A binder for this site on a cyclase from Mycobacteriaceae has to cover two different surfaces: a glycine-rich stretch of beta strand, and a helix bearing large hydrophobic side chains. Both have arginines nearby, so burying nonpolar surface also means accommodating positive charge. All structures and binding changes described here are computed, not measured at the bench.

Target sequence: MRVERRNVINADRDAVWKIVSDPDGYPSFMTNLERWESANDQPPGVGARYFVHWKVGSVPVGGLMEIVEFDDLRDLAWVGITGVTMRGRIRLRDGKDGRTKVIFRLSYQAPGGLWGYIADRVAVRQVSRIATDTLKRLKKLSEPAASRNH

Starting 93-residue minibinder: SNAIYKLFKEDPELAGFPFVNAYQIVDAENGGKGVTKKQAKDILKESKDAMKAIVETFLEENPDEEEKGEALEESYSALEEELKEEEDEDDDN

Predicted structure:
């Protein structure tokens, strides 16, 4: 399963990256994220690990995650270290008029069997809502109040 | 415990159950050493509620697949009964 959502933020990439590059702040904008805590005392960057707990609908999702991409002002990605393969990625690109395009992708390798069949039918809608709401909250955090529409 | 985790993980019809997901979260926080008996009970209770909610959502969107939802709930109930029998045996000491 793979879900990708995009948004245009009325702020430059420096403003957006300050928020995206600080995982300690992720609970303030990542929808349904209950825990994101350092596991190995490394600063944010490739190899930094975190204990992560999300709720996707009623399903607990998470475990030990590791940052695998940390390209300043451009890309941040994490993967699950525990058995289920999962990946999150936030990409920043230049938009028009000094704005920032943000691309948020969430993916995982679904398990086989009856559970995997049922979970795939339910999870896409829930993960899509999480991705959309997360980008909406990131937009609010990144933009000065005066630069928002209206 | 680890025995409960193996039961869920080794059954191909139950692989990926919310129990396995919740177990992995708690196990990671414990340093990969497994979970306590109390933690296993809490994980089982929470994952049962999650499983029921997922089946309910699935059937609302796929009403012609009711048999699949029932099969998953029956499999989960059977495992719960096995876990109750293990608890009774452990408490006899």
């Amino acid at each position: 399963m793979r879900v990708e959502r995009r948004n245009v933020i009325n702020a430059d990439r420096d403003a957006v990256w300050k928020i995206v590059s600080d995982p300690d702040g992720y609970p303030s904008f990542m929808t349904n994220l209950e825990r994101w805590e350092s596991a190995n005392d490394q600063p944010p960057g490739v190899g930094a690990r975190y204990f992560v707990h999300w709720k996707v609908g009623s399903v607990p999702v998470g475990g030990l995650m590791e940052i695998v991409e940390f390209d300043d002002l451009r890309d941040l990605a994490w993967v699950g270290i525990t058995g289920v393969t999962m990946r999150g990625r936030i990409r920043l690109r230049d938009g028009k008029d000094g704005r920032t395009k943000v691309i948020f992708r969430l993916s995982y390798q679904a398990p086989g069997g009856l559970w995997g069949y049922i979970a795939d039918r339910v999870a896409v809608r829930q993960v899509s809502r999480i991705a959309t709401d997360t980008l909406k909250r990131l937009k609010k955090l990144s933009e000065p109040a005066a630069s928002r529409n209206h | 415990s680890n025995a409960i985790y193996k039961l869920f993980k080794e059954d191909p019809e139950l692989a990926g159950f919310p129990f396995v997901n919740a177990y992995q979260i708690v196990d990671a926080e414990n340093g990969g050493k497994g979970v306590t008996k109390k933690q296993a009970k809490d994980i089982l209770k929470e994952s049962k509620d999650a499983m029921k909610a997922i089946v309910e959502t699935f059937l609302e969107e796929n009403p012609d697949e009711e048999e699949k939802g029932e099969a998953l709930e029956e499999s989960y109930s059977a495992l719960e009964e096995e876990l109750k029998e293990e608890e009774d045996e452990d408490d006899d000491n």

Initially, the binder's second helix lies across the target's strands, with binder Ile25 against target His53 and Pro60 to Gly62. Its third and fourth helices meet the target helix that carries Trp115, Tyr117 and Ile118. Each mutant is made from, and compared with, the best design so far.

## Mutant 1

Ala28Ser + Glu61Gly + Lys68Asp is predicted to diminish binding and is dropped. Beforehand, binder Ala28 touches target Phe51 and Gly63, binder Glu61 pairs with target Arg125, and binder Lys68 lies against target Leu114 and Tyr117. The mutant cannot be placed reliably. Losing a salt bridge and putting flexible glycine in a helix are plausible costs, but their effects cannot be separated.

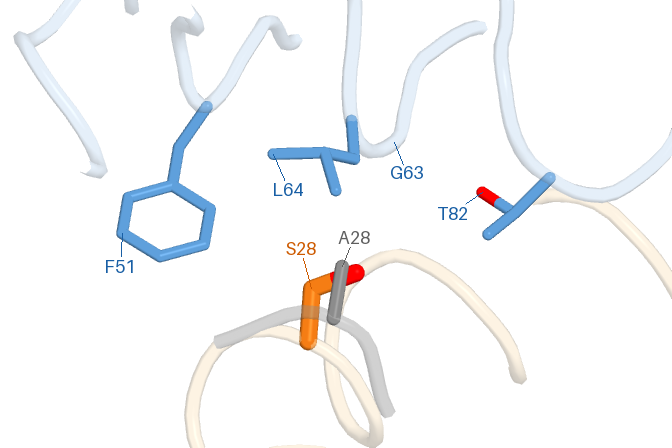
Ala28Ser beside target Phe51 and Gly63, with the old side chain gray, the new one orange and target residues blue. These views use one predicted model apiece and draw its polar contacts as dashes; the discussion ignores those that don't recur across predictions.

## Mutant 2

With Asn21Tyr + Gly69Ala + Leu72Ala, the modelled interaction gets stronger, and all three replacements are kept. Where binder Asn21 touched target Pro60, the tyrosine reaches target Val59, Val61 and Val84, a nonpolar patch suited to a ring. Binder Ala72 retains only target Trp115, giving up Leu114 and Ile118, while binder Ala69 makes no lasting contact. Binder Ser75 also gains a hydrogen bond to that tryptophan. This mutant alone cannot apportion the credit.

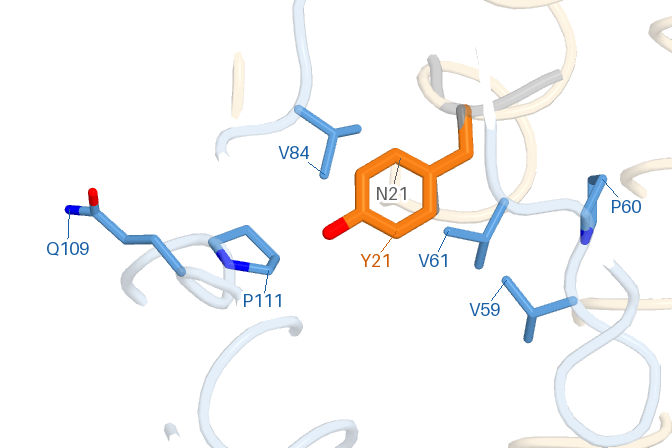
Asn21Tyr with target Val59, Pro60, Val61 and Val84.

## Mutant 3

Phe17Val + Ile54Ala + Glu65Val is predicted to be strongly deleterious and is discarded. Binder Phe17 and Ile54 had covered hydrophobic target residues including Val59, Trp115 and Val122, while binder Glu65 hydrogen-bonded to target Tyr117. No dependable complex emerges, perhaps because the smaller side chains leave gaps and valine cannot supply that bond.

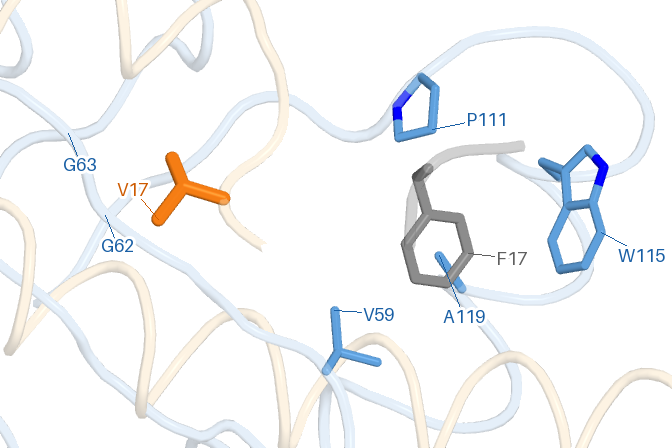
Phe17Val, laid onto the earlier design's pose, with target Val59, Pro111, Trp115 and Ala119.

## Mutant 4

Glu29Gln is predicted to diminish binding sharply, so glutamate stays. Binder Glu29 rests against target Phe51 and forms a salt bridge with target Arg35; with glutamine, the binder's placement becomes uncertain. The two side chains are almost the same shape, which points to the negative charge as the feature that matters.

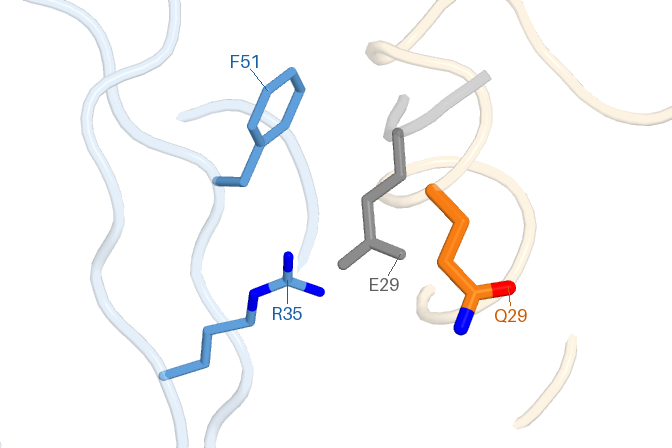
Glu29Gln beside target Arg35 and Phe51.

## Mutant 5

Gln24Met makes the modelled interaction weaker and is not kept. Both side chains touch target Gly83, but only glutamine hydrogen-bonds to the backbone of target Val84. Exposed backbone in a loop offers polar partners, which probably suit an amide better than methionine's thioether.

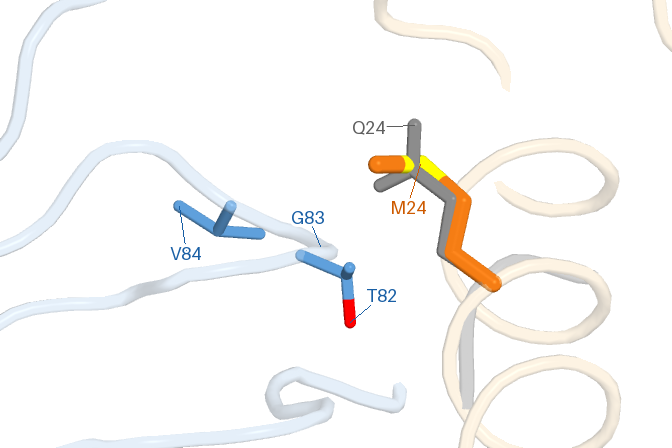
Gln24Met next to target Thr82, Gly83 and Val84.

## Mutant 6

Ile54Leu is predicted to boost binding and is carried forward. In the binder's third helix, isoleucine touched target Val59 and Val122; leucine keeps both and adds target Trp115, Ile118 and Ala119. Moving the branch one carbon outward apparently fits the same atoms better against the target helix. Elsewhere, binder Glu65 gains a salt bridge with target Arg121, although binder Phe17 loses some packing.

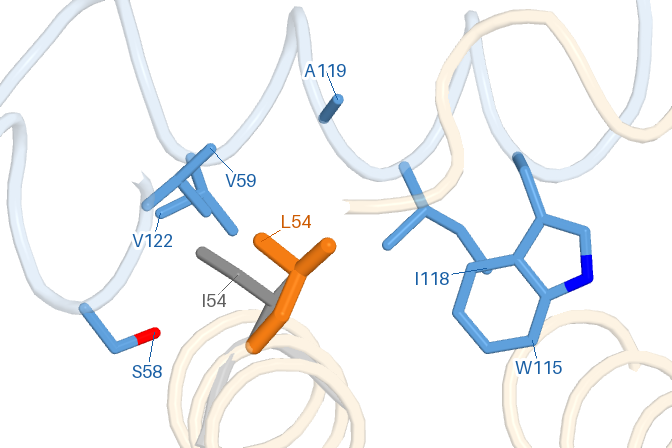
Ile54Leu among target Val59, Trp115, Ile118, Ala119 and Val122.

## Mutant 7

The reversion Tyr21Asn is predicted to be deleterious, and tyrosine remains. Asparagine hydrogen-bonds to target Tyr108 and the backbone of target Pro60, but loses the ring's contacts with target Val59 and Val84. This isolates one part of mutant 2, and suggests that covering the valines is worth more than the added hydrogen bonds.

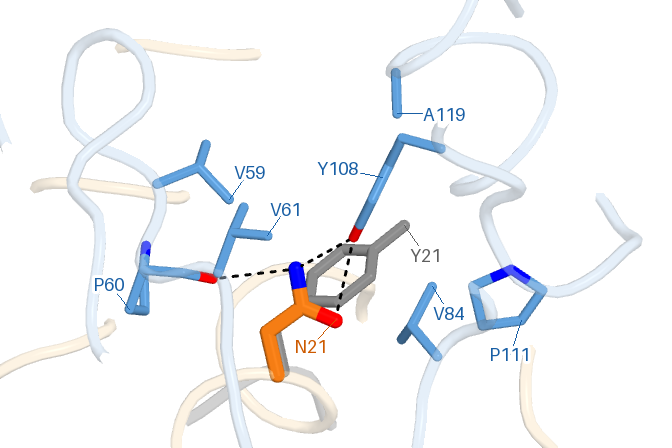
Tyr21Asn with target Val59, Pro60, Val84 and Tyr108.

## Mutant 8

Pro12Leu + Met51Lys + Glu61Met weakens the modelled interaction and is set aside. Binder Met51 had rested on target Trp115, whereas lysine finds no steady partner. Binder residue 61 moves from target Arg125 to Ile118, and binder Leu12 only grazes the tryptophan. The whole binder shifts, bringing its Glu46 near target Glu34. Lost packing and charge repulsion could both contribute.

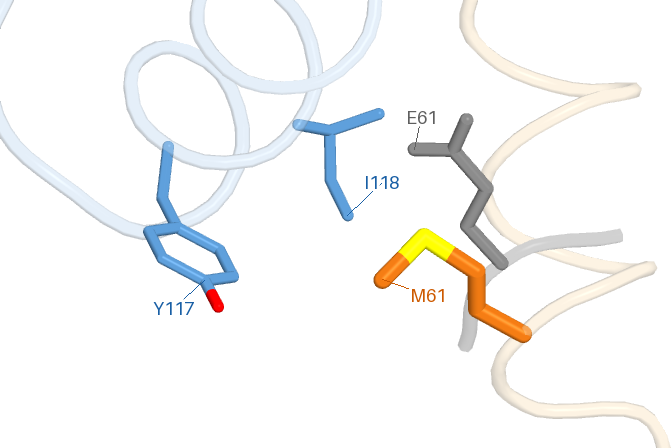
Glu61Met near target Tyr117 and Ile118, with the old binder laid onto the new pose.

## Mutant 9

For Leu14Lys + Phe58Arg + Asn62Asp, predicted binding falls steeply, and none is retained. Binder Leu14 had little contact, but binder Phe58 lay against target Tyr117, Ile118, Arg121 and Val122, and binder Asn62 hydrogen-bonded to that arginine. The mutant has no trustworthy placement. One likely problem is exchanging a well-packed ring for a positive charge beside target Arg121.

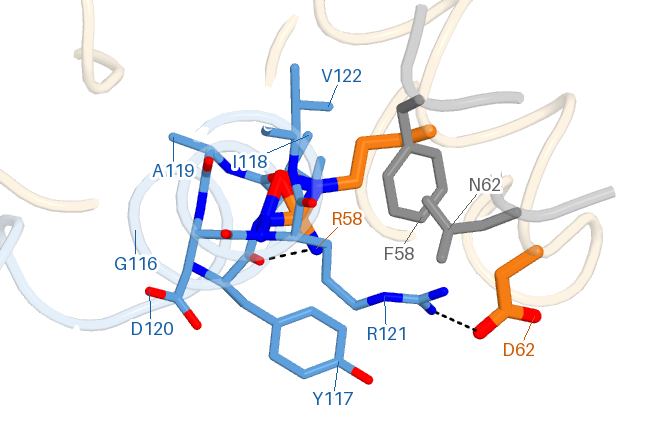
Phe58Arg + Asn62Asp with target Tyr117, Ile118, Arg121 and Val122.

## Mutant 10

Asn62Glu is predicted to be highly deleterious and is rejected. This binder loop residue loses its hydrogen bond to target Arg121 and merely brushes target Arg125. The binder shifts, and its Glu65 loses the hydrogen bond to target Tyr117. An acid near arginines need not form a salt bridge; here the geometry presumably does not allow one.

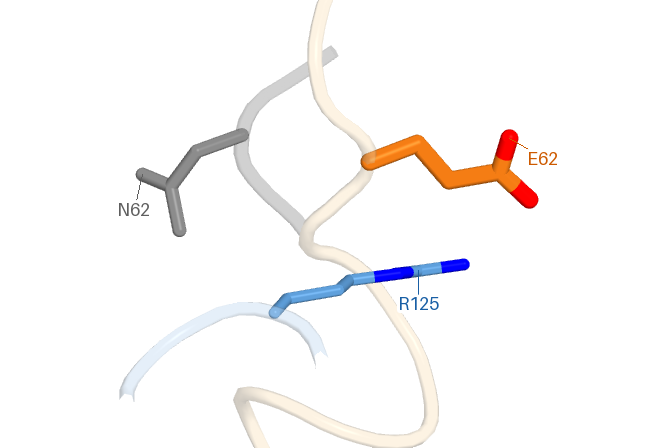
Asn62Glu near target Arg125, with the old binder laid onto the new pose.

## Mutant 11

The modelled interaction gets much weaker with Thr57Ile, so threonine stays. Isoleucine preserves the contact with target Val122 and adds target Gly57. Elsewhere, the backbone of binder Ala50 loses its hydrogen bond to target Ser58, while binder Glu46 gains a salt bridge with target Lys55. These mixed changes do not explain so large a loss.

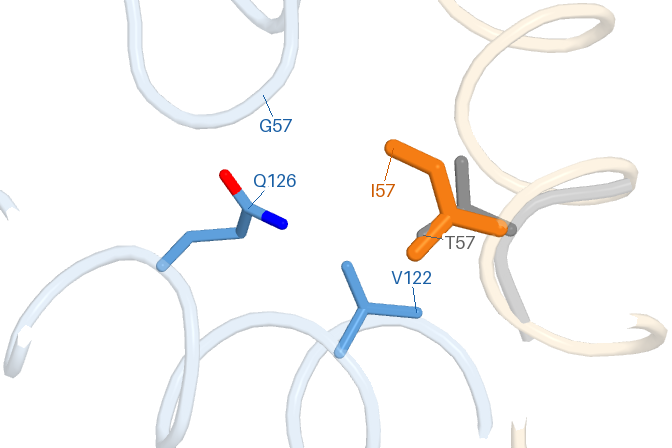
Thr57Ile with target Gly57, Val122 and Gln126.

## Mutant 12

Leu14Gly is predicted to boost binding greatly and joins the best design so far. Leucine hardly touched target Trp115, and glycine only skims it and target Gly112. Next door, however, binder Glu13 gains a backbone-to-backbone hydrogen bond with target Leu114. Binder Phe17 also picks up target Val59 and Pro111, though a few other contacts lapse. Glycine allows unusual backbone angles, which may let this binder loop settle against the start of the target helix.

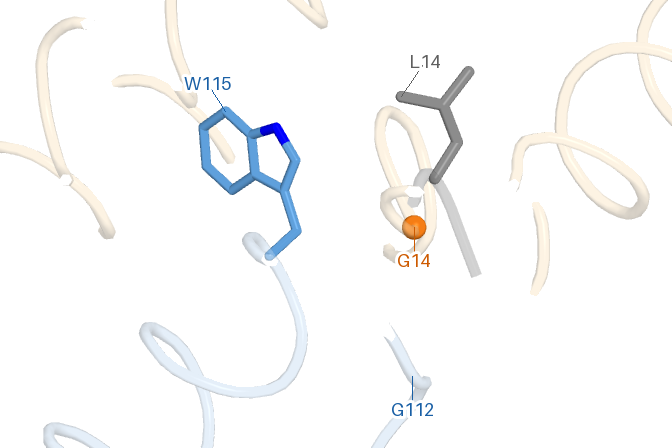
Leu14Gly beside target Gly112 and Trp115.

## Mutant 13

Glu29Asp + Glu61Leu + Asn62Tyr is predicted to be roughly neutral and is not adopted. Binder Asp29 loses packing against target Phe51 but keeps the salt bridge with target Arg35, consistent with charge mattering there. Binder Leu61 still touches target Arg125 and adds Val122. Binder Tyr62 lies against target Arg121 and hydrogen-bonds to its backbone. Each position keeps a former partner, though gains and losses could also be cancelling.

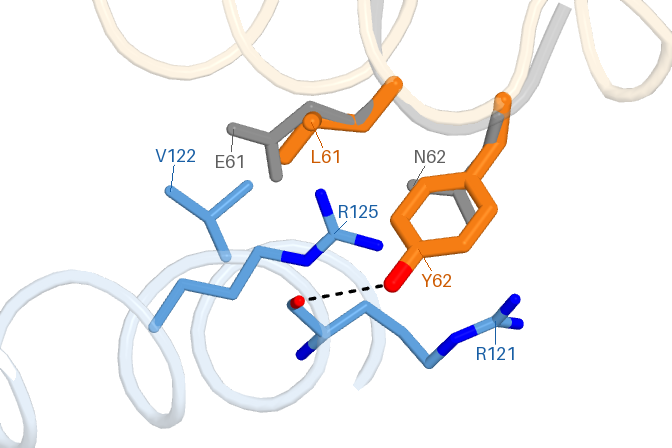
Glu61Leu + Asn62Tyr with target Arg121, Val122 and Arg125.

## Mutant 14

The reversion Ala72Leu makes the modelled interaction far weaker, and alanine is retained. Both residues touch target Leu114 and Trp115. Leucine adds target Ile118 but loses the hydrogen bond from its own backbone to the tryptophan. Its bulk may hold the binder's fourth helix too far away, suggesting that alanine contributed in mutant 2.

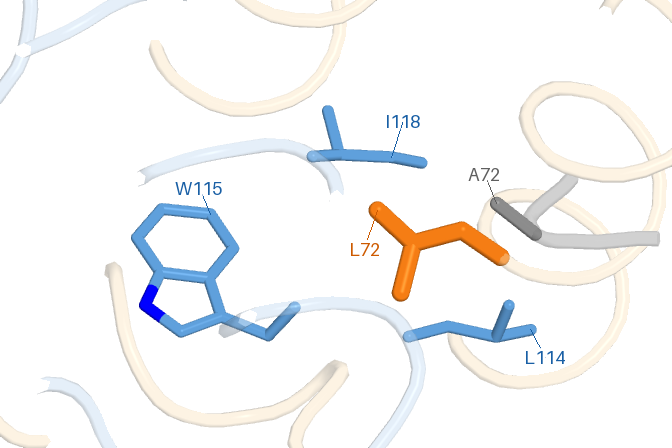
Ala72Leu against target Leu114, Trp115 and Ile118.

## Mutant 15

Phe17Met is predicted to diminish binding severely and is dropped. Methionine still reaches target Val59 and Pro111, but loses the ring's contacts with target Trp115 and Ala119. The backbone hydrogen bond from binder Ala72 to the tryptophan also disappears. Hydrophobicity alone seems insufficient: a broad, rigid ring spans this space better than a flexible chain.

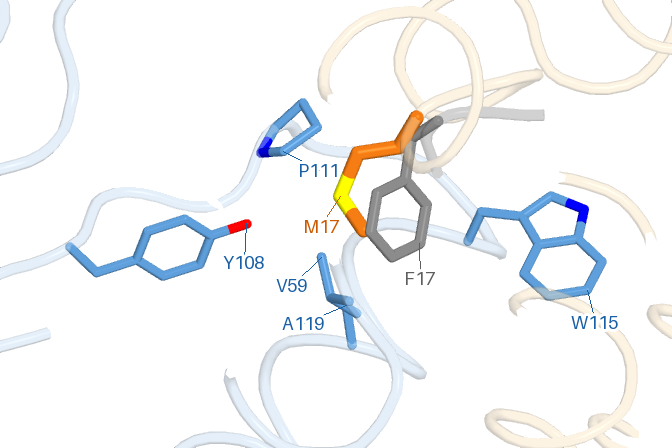
Phe17Met among target Val59, Pro111, Trp115 and Ala119.

## Mutant 16

Phe17Met + Tyr21Ile + Gln24Tyr is predicted to be strongly deleterious and is not kept. It removes both binder rings that touched target Val59 and puts a bulky residue where binder Gln24 met target Gly83. The new contacts cannot be assigned with confidence. Phe17Met was costly by itself, so little can be concluded about its companions.

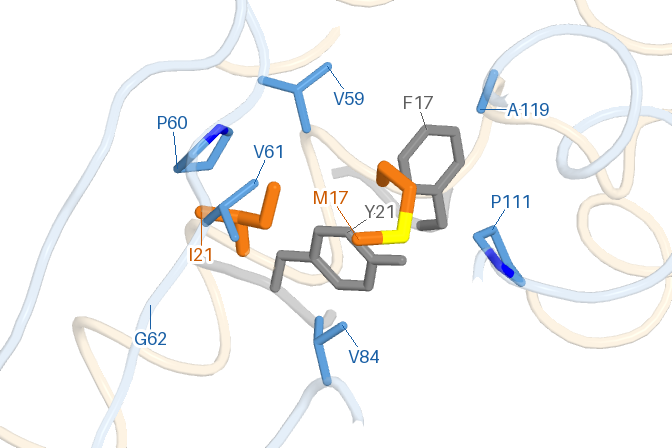
Tyr21Ile + Phe17Met, laid onto the earlier design's pose, with target Val59, Pro60, Val84 and Pro111.

## What this target wants

The best design overall is mutant 12, which carries Leu14Gly + Asn21Tyr + Ile54Leu + Gly69Ala + Leu72Ala. It is predicted to bind far better than the starting design, with a confidently modelled interface.

Final sequence: SNAIYKLFKEDPEGAGFPFVYAYQIVDAENGGKGVTKKQAKDILKESKDAMKALVETFLEENPDEEEKAEAAEESYSALEEELKEEEDEDDDN

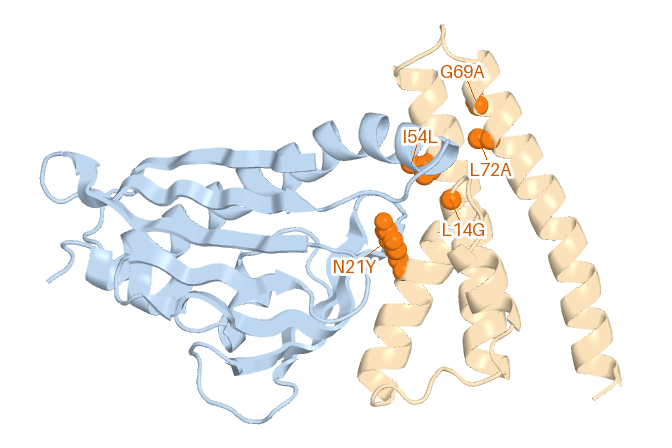
The whole final complex, with the target pale blue, the binder pale orange and side chains that differ from the start as orange spheres.

The predictions favor a closely fitted hydrophobic core. Aromatic rings at binder positions 17 and 21 cover the region around target Val59, while binder Leu54 and Phe58 lie against the target helix, although Phe58 was never replaced alone. They also favor small residues near target Leu114 and Trp115: glycine at binder position 14 and alanine at 72, both of which appear to permit backbone hydrogen bonds.

Around that core, the predictions favor an acid at binder position 29 facing target Arg35, glutamine at binder position 24, threonine at 57, and an uncharged hydrogen-bonding residue at 62 facing target Arg121. They argue against removing the rings, neutralizing binder position 29, enlarging 14 or 72, or placing isoleucine at 57 or glutamate at 62. At this site, an extra hydrophobic contact or a nearby opposite charge is no guarantee of better predicted binding.